# Shaping a minibinder for a putative pre-16S rRNA nuclease

The target is a putative pre-16S rRNA nuclease from Ktedonobacteria. Its binding site combines a loop and strand near the N-terminus with helices later in the chain, presenting hydrophobic side chains bordered by charged ones.

Target sequence: MARLIALDVGEARIGVAVCDASGFLASPYVTISVTRNDQQTWTEIQRIIDETDAEGLVVGLPISLDGQIHTQGQRIQSFAERLRSHITIPLTFWDERLSTVEAQRLLMQRGQDEGERRHSRGGRQRGKKRRRGQEIDALAAAVILQDYLDHHGK

Starting minibinder, with 69 residues and three helices: QSRRTREAARAWRRYLIEALPDMIRYLDENEDDDVDDDERRRAFDRIYEKAQRLLRRNHPSFAEFVFNQ

In silico complex, binder last:
Amino acid sequence: MARLIALDVGEARIGVAVCDASGFLASPYVTISVTRNDQQTWTEIQRIIDETDAEGLVVGLPISLDGQIHTQGQRIQSFAERLRSHITIPLTFWDERLSTVEAQRLLMQRGQDEGERRHSRGGRQRGKKRRRGQEIDALAAAVILQDYLDHHGK
Amino acid sequence: QSRRTREAARAWRRYLIEALPDMIRYLDENEDDDVDDDERRRAFDRIYEKAQRLLRRNHPSFAEFVFNQ
Repeated sequence: MARLIALDVGEARIGVAVCDASGFLASPYVTISVTRNDQQTWTEIQRIIDETDAEGLVVGLPISLDGQIHTQGQRIQSFAERLRSHITIPLTFWDERLSTVEAQRLLMQRGQDEGERRHSRGGRQRGKKRRRGQEIDALAAAVILQDYLDHHGK
Repeated sequence: QSRRTREAARAWRRYLIEALPDMIRYLDENEDDDVDDDERRRAFDRIYEKAQRLLRRNHPSFAEFVFNQ
């Protein structure tokens, strides 16, 4: 089984996950920042590919529950096609509808209970309370990769 | 062995998903500026370790194989 990495591509950050050499368990690996300089992003991804000895790259593709690919998904497709010419391994998309829905349900449930109180207090400096979502992005990539591995019927 | 491996992998996916709310809650509870990157990283490591402990408890042979590679 080939070692894989997965990307959760966002506008500001890309979460990266890797699986073990046998391809059974996905783990969060790192989050990289997206800058206006695409070349820096390609270089970082290739560096990760080299560091992990990855033989395949999985990119999560957000598809609406009705099967429609919205603007974010089209942006990710365009990003992946540009990335494909700058890396040394094959790239595959993976439909993350079920994994994303489960995660969103858990986040929505907790956010609804706590979000009202947080928003009611308003007035805190949101920039200073910036979430450090780097570990969350890599964890989301691990969920995507684990879902991919589960569907390969090992 | 293949079926048991698939069951453990599905459980692991579930444990990863369940870690997301805990990480979000940590960020919400620590909104001020005085939490440094090392403290945040250690807190996230503890949350991730909980997922690892669940896998070790419920699927010990699989956990030993994948975490000791």

All structures and rankings here come from computation, and none reflects a measured affinity. Each candidate adds mutations to the working design, the best one so far, and is compared with it. Mutations always refer to the binder.

## 1. What does p.Asp33Glu/p.Phe65Val do?

The binder's loop residue Asp33 forms a salt bridge with target Lys128, while Phe65 in helix 3 rests against target Ser22 and Phe24.

The candidate ranks worse. Glu33 only grazes target Arg124 and Lys128, Val65 has no lasting contact, and binder Arg13 loses its links to target Ser99 and Glu102. Valine probably lacks the ring's reach, though either mutation could be responsible.

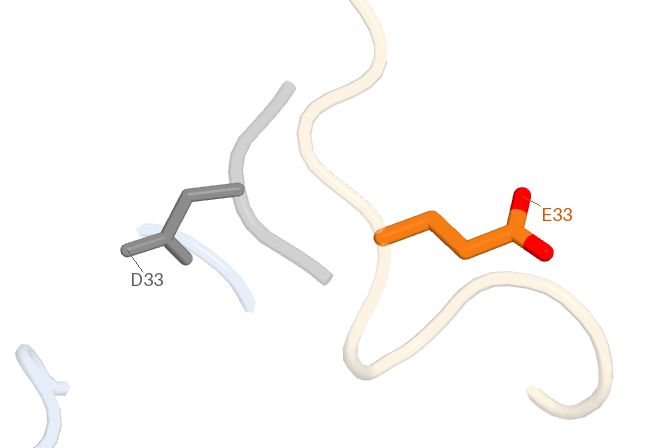
The p.Asp33Glu site with the old binder laid onto the new pose; close-ups show old side chains in gray, new ones in orange and target residues, when near enough, in blue. Here and below, any dashes link polar atoms that lie close in one sampled model; the text goes by what most predictions agree on, which may be fewer bonds.

## 2. How does p.Ala9Ile/p.Arg13Asn fare?

In helix 1, Ala9 brushes target Phe24, Gln146 and Asp150. Arg13 hydrogen-bonds to target Ser99 and forms salt bridges with target Glu102 and Asp147.

This pair ranks far worse and yields no reliable pose. Asparagine lacks the length and charge to pair with that acidic patch, which may explain the drop, but isoleucine could contribute too.

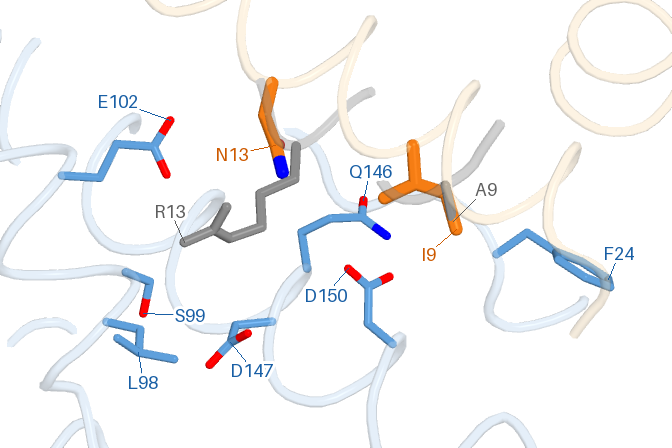
The p.Ala9Ile/p.Arg13Asn sites beside target Phe24, Glu102 and Asp147.

## 3. What comes of p.Asp28Ile/p.Glu31Gln?

Asp28, late in helix 1, pairs with target Arg118 but also lies near the like-charged target Glu114. Glu31, in the following loop, skims target Arg118, Arg124, Lys128 and Lys129.

The result ranks far worse, with the binder's placement uncertain. Removing both negative charges plausibly reduces the predicted attraction to this basic stretch.

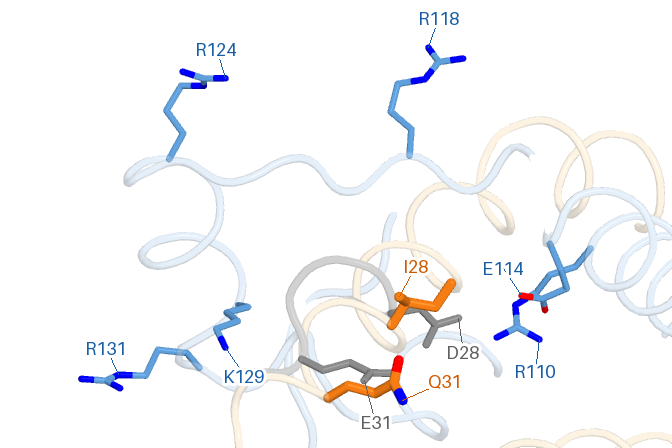
The p.Asp28Ile/p.Glu31Gln sites with target Glu114, Arg118 and Lys129.

## 4. Does p.Leu16His/p.Phe62Trp help or hurt?

Leu16 in helix 1 sits against target Ala142, and Phe62 in helix 3 meets target Phe24.

It ranks far worse, and no dependable complex emerges. Histidine brings polarity to a hydrophobic contact, while tryptophan needs extra room. Either could disrupt the fit.

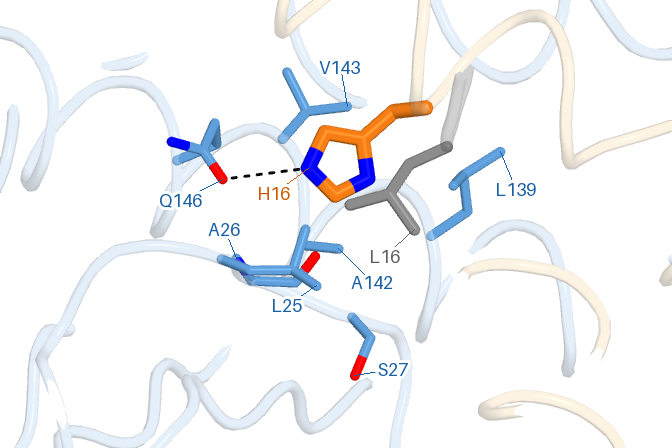
The p.Leu16His site among target Leu25, Leu139, Ala142 and Val143.

## 5. Where does p.Arg25Ile/p.Phe65Leu land?

Arg25 in helix 1 lies near another positive charge, target Arg110. Binder Phe65 contacts target Ser22 and Phe24.

The candidate ranks far worse and has no convincing pose. Any relief from charge repulsion is apparently outweighed, perhaps by losing the aromatic ring or by placing a β-branched residue in the helix.

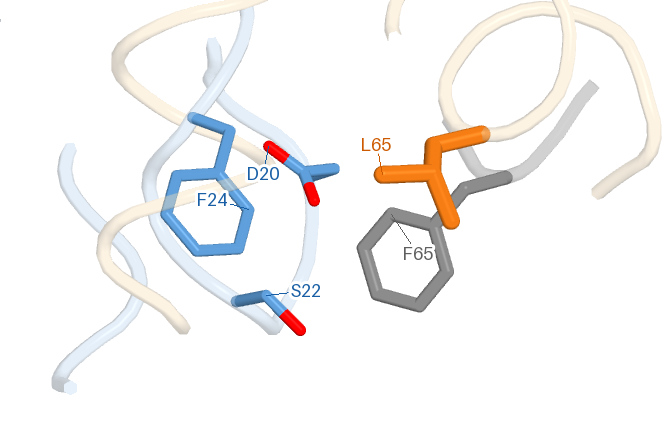
The p.Phe65Leu variant laid onto the earlier pose, near target Asp20, Ser22 and Phe24.

## 6. What happens with p.Arg13Lys/p.Val66Ala?

Binder Arg13 reaches target Ser99, Glu102, Gln146 and Asp147. Val66 in helix 3 leans on target Leu25.

Together these mutations rank worse. Lys13 keeps the contact with target Gln146 and the bridge to Asp147, but misses Ser99 and Glu102. Ala66 still touches target Leu25, with less hydrophobic surface to offer. Either loss might matter.

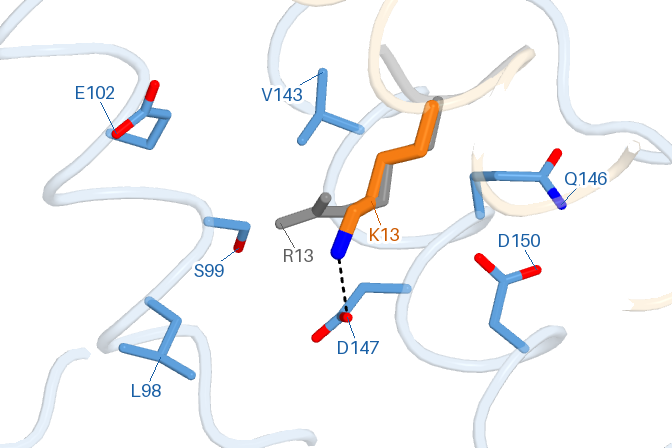
The p.Arg13Lys site with target Ser99, Glu102, Gln146 and Asp147.

## 7. How does p.Ala9Leu/p.Val66Ala compare?

Binder Ala9 only just reaches target Phe24, Gln146 and Asp150, while Val66 contacts target Leu25.

This candidate ranks worse. Leu9 now meets target Phe24, but binder Thr5 loses that contact, and hydrogen bonds to target Ser99 and Ser27 disappear. Ala66 retains its partner, yet its presence in both this setback and the previous one makes it a suspect.

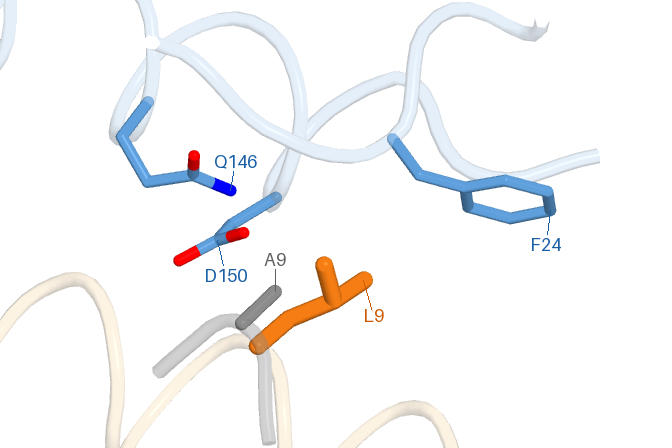
The p.Ala9Leu site facing target Phe24, Gln146 and Asp150.

## 8. What does p.Ser61Lys do alone?

Ser61 sits in helix 3 and makes no persistent contact with the target.

The mutation ranks far worse. Lys61 finds no steady partner either, while binder Arg13 loses its hydrogen bond to target Ser99 and binder Phe65 leaves target Ser22. These small changes do not readily explain so large a drop. An effect on the fold or position of helix 3 is possible.

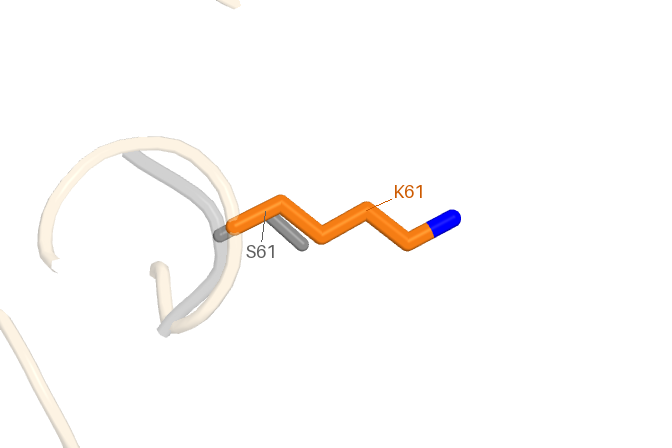
The p.Ser61Lys site, with no target residue close enough to draw.

## 9. What follows from p.Glu31Ile/p.Phe65Leu?

Binder Glu31 lies at the fringe of the target's basic stretch, and Phe65 rests on target Ser22 and Phe24.

The pair ranks far worse, leaving the pose unresolved. Every replacement of Phe65 so far accompanies a decline, suggesting that its ring matters, although each comes with another mutation.

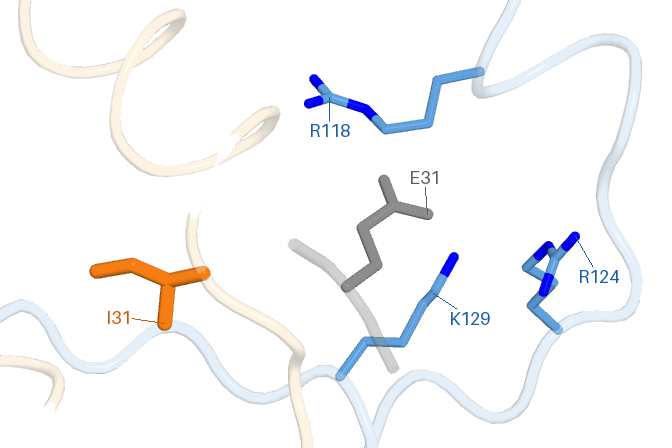
The p.Glu31Ile variant laid onto the earlier pose, near target Arg118, Arg124 and Lys129.

## 10. How does p.Leu20Gly/p.Asp28Gln turn out?

Leu20, within helix 1, contacts target Leu139. Binder Asp28 bridges to target Arg118.

It ranks far worse, without a trustworthy binding arrangement. Glycine removes a hydrophobic side chain and tends to loosen helices, while glutamine cannot form a salt bridge. Both effects may contribute.

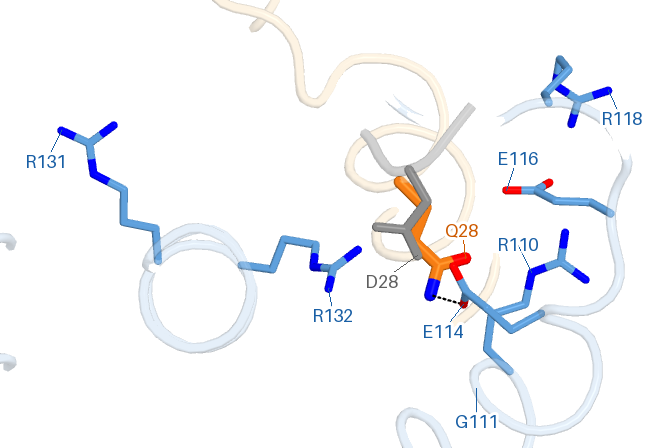
The p.Asp28Gln site with target Arg110, Glu114 and Arg118.

## 11. What is the effect of p.Gln1Pro/p.Arg13Lys?

Gln1, at the binder's N-terminus, has no stable target partner. Arg13 engages target Ser99, Glu102, Gln146 and Asp147.

This candidate ranks better and becomes the working design. Pro1 settles against target Phe24 and Lys154, Lys13 keeps the bridge to target Asp147, and binder Arg40 adds packing against target Glu135. Because Lys13 also appears in candidate 6, the proline contact is a plausible source of the gain, but neither mutation is tested alone.

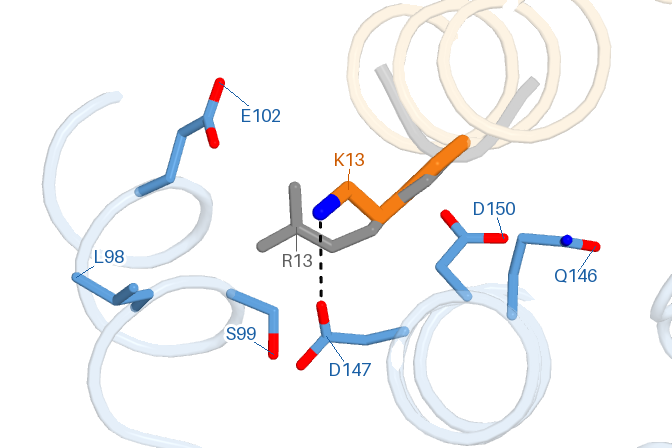
The p.Arg13Lys site beside target Glu102, Gln146, Asp147 and Asp150.

## 12. Does p.Asp28Trp/p.Gln69Val help or hurt?

In the new working design, Asp28 forms a salt bridge with target Arg110. The binder's last residue, Gln69, hydrogen-bonds to target Asp20 and Ser22.

The combination ranks far worse and cannot be placed reliably. Both mutations put hydrophobic side chains opposite polar partners, a likely mismatch.

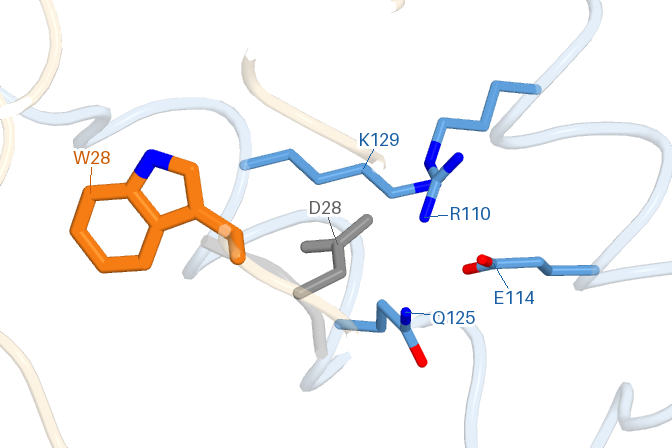
The p.Asp28Trp variant laid onto the earlier pose, near target Arg110, Glu114 and Lys129.

## 13. Where does p.Leu27Phe/p.Leu55Pro rank?

Leu27 in helix 1 touches target Arg132 and Ile136. Leu55 in helix 2 has only a glancing contact with target Leu25.

It ranks far worse, with no well-defined pose. Proline may break helix 2, since it lacks the backbone hydrogen used in helical bonding, and phenylalanine may be too bulky for its site.

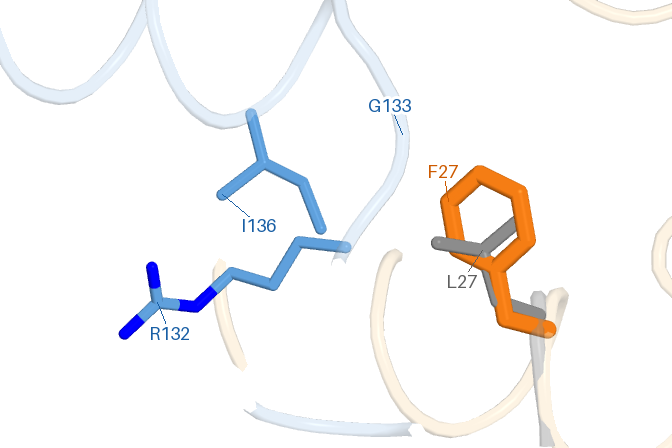
The p.Leu27Phe variant laid onto the earlier pose, beside target Arg132, Gly133 and Ile136.

## 14. What comes of p.Ile17Asp/p.Leu27Met?

Ile17 in helix 1 lies against target Glu102 and Val143, while Leu27 meets target Arg132 and Ile136.

These mutations rank far worse, and the predicted placement is unreliable. Aspartate would face a hydrophobic valine and a negative glutamate, probably a poor match for both. Methionine's share is unknown.

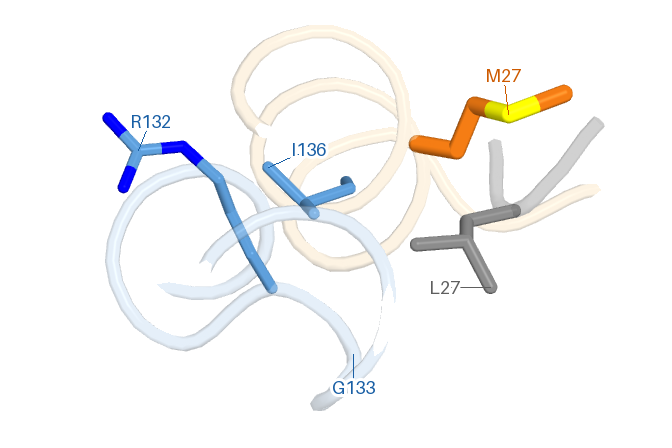
The p.Leu27Met variant laid onto the earlier pose, beside target Arg132, Gly133 and Ile136.

## 15. How does p.Ala9Met/p.Glu29Asp fare?

Binder Ala9 still only skims target Phe24, Gln146 and Asp150. Glu29, late in helix 1, has no consistent target contact.

The pair ranks better, and both mutations carry forward. Met9 reaches target Phe24, Leu149 and Asp150, while Asp29 remains without a partner. The long, flexible methionine probably fills space that alanine leaves open. Isoleucine and leucine at position 9 come with different companion mutations, so they offer no clean comparison.

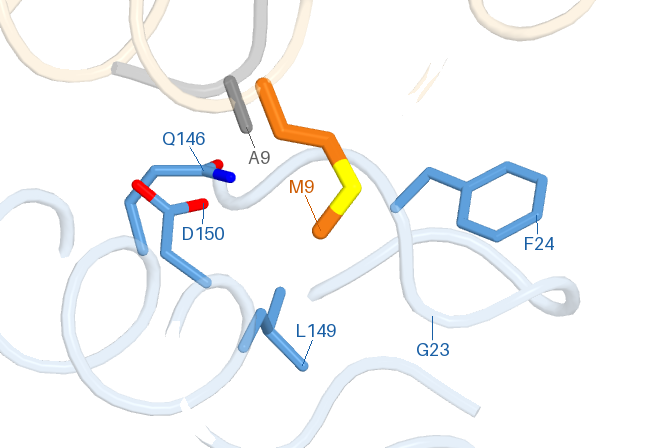
The p.Ala9Met site among target Phe24, Leu149 and Asp150.

## 16. What does p.Pro21Asp do alone?

Pro21 sits inside helix 1 and, in the working design, lightly touches target Gln104.

The mutation ranks better and joins the working design. Asp21 merely grazes target Leu106, but binder Leu20 and Ile24 both gain contact with target Ile136. The benefit therefore looks indirect: removing proline may let the helix present its hydrophobic face more closely.

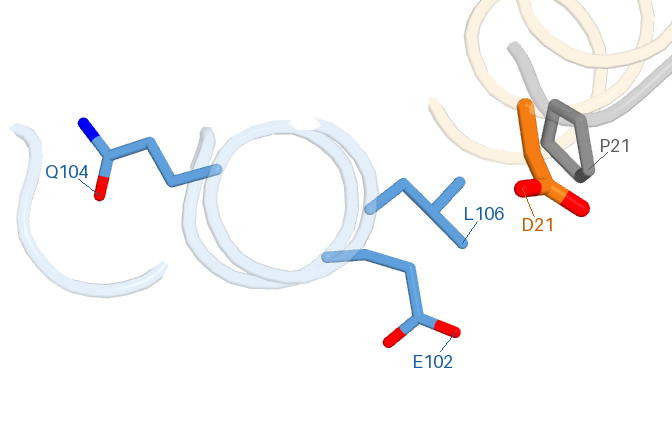
The p.Pro21Asp site with target Glu102, Gln104 and Leu106.

## 17. What happens with p.Leu27Phe/p.Leu55Lys?

Binder Leu27 rests on target Ile136, and Leu55 brushes target Leu25.

The candidate ranks far worse, and the binder shifts. Phe27 contacts target Arg131, Gly133 and Ile136, while Lys55 just reaches target Val18. Binder Lys13 gains salt bridges to target Glu102 and Asp150. However, binder Ala19 and Phe44 leave target Leu139, and binder Leu20 leaves target Ile136. The new charge pairs apparently cannot make up for the disturbed hydrophobic packing.

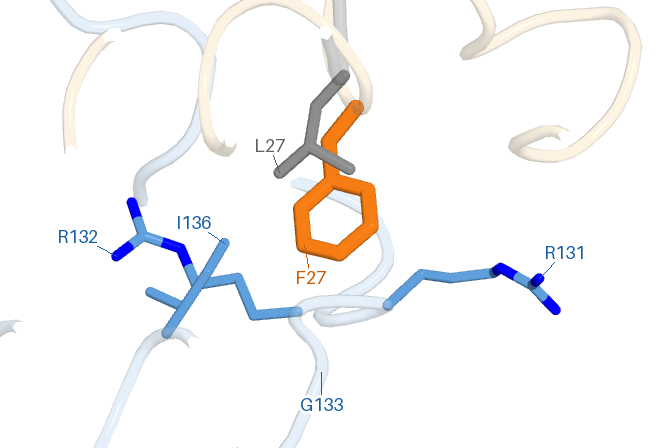
The p.Leu27Phe site with the old binder laid onto the new pose, near target Arg131, Gly133 and Ile136.

## What this target wants from a binder

The best design is candidate 16, carrying p.Gln1Pro/p.Ala9Met/p.Arg13Lys/p.Pro21Asp/p.Glu29Asp. It ranks far better than the start, and its interface is predicted with confidence.

Final sequence: PSRRTREAMRAWKRYLIEALDDMIRYLDDNEDDDVDDDERRRAFDRIYEKAQRLLRRNHPSFAEFVFNQ

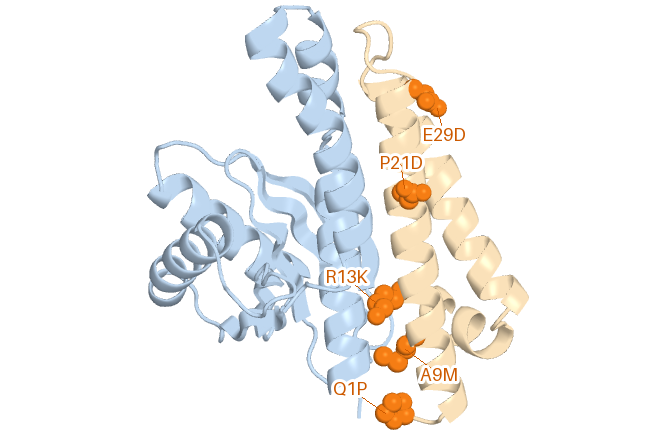
The final complex, with the target in pale blue, the binder in pale orange and side chains that differ from the start as orange spheres.

The predictions favor hydrophobic coverage of two target patches. Around target Phe24 and Leu25, the binder supplies Pro1, Thr5, a long Met9, Val66 and the aromatic rings of Trp12, Phe62, Phe65 and Phe67. Trp12 also hydrogen-bonds to the backbone of target Ala26. Along the target helix bearing Ile136, Leu139, Ala142 and Val143, the binder uses mostly aliphatic side chains: Leu16, Ile17, Ala19, Leu20, Met23, Ile24 and Leu27, supported by Phe44.

At the edges, the predictions favor complementary charges. Binder Lys13 and Arg40 face target Asp147 and Glu135, while binder Asp28 faces target Arg110. Aspartate in place of the helical proline at position 21 is the only gain traced to a single mutation.

They disfavor lysine at binder position 61, even though it makes no steady contact. The paired mutations suggest further things to avoid, with less certainty: polar residues at binder positions 16 and 17, glycine or proline within helices, a bulky ring at 27, loss of the negative charge at 28, and smaller side chains at 65 and 66.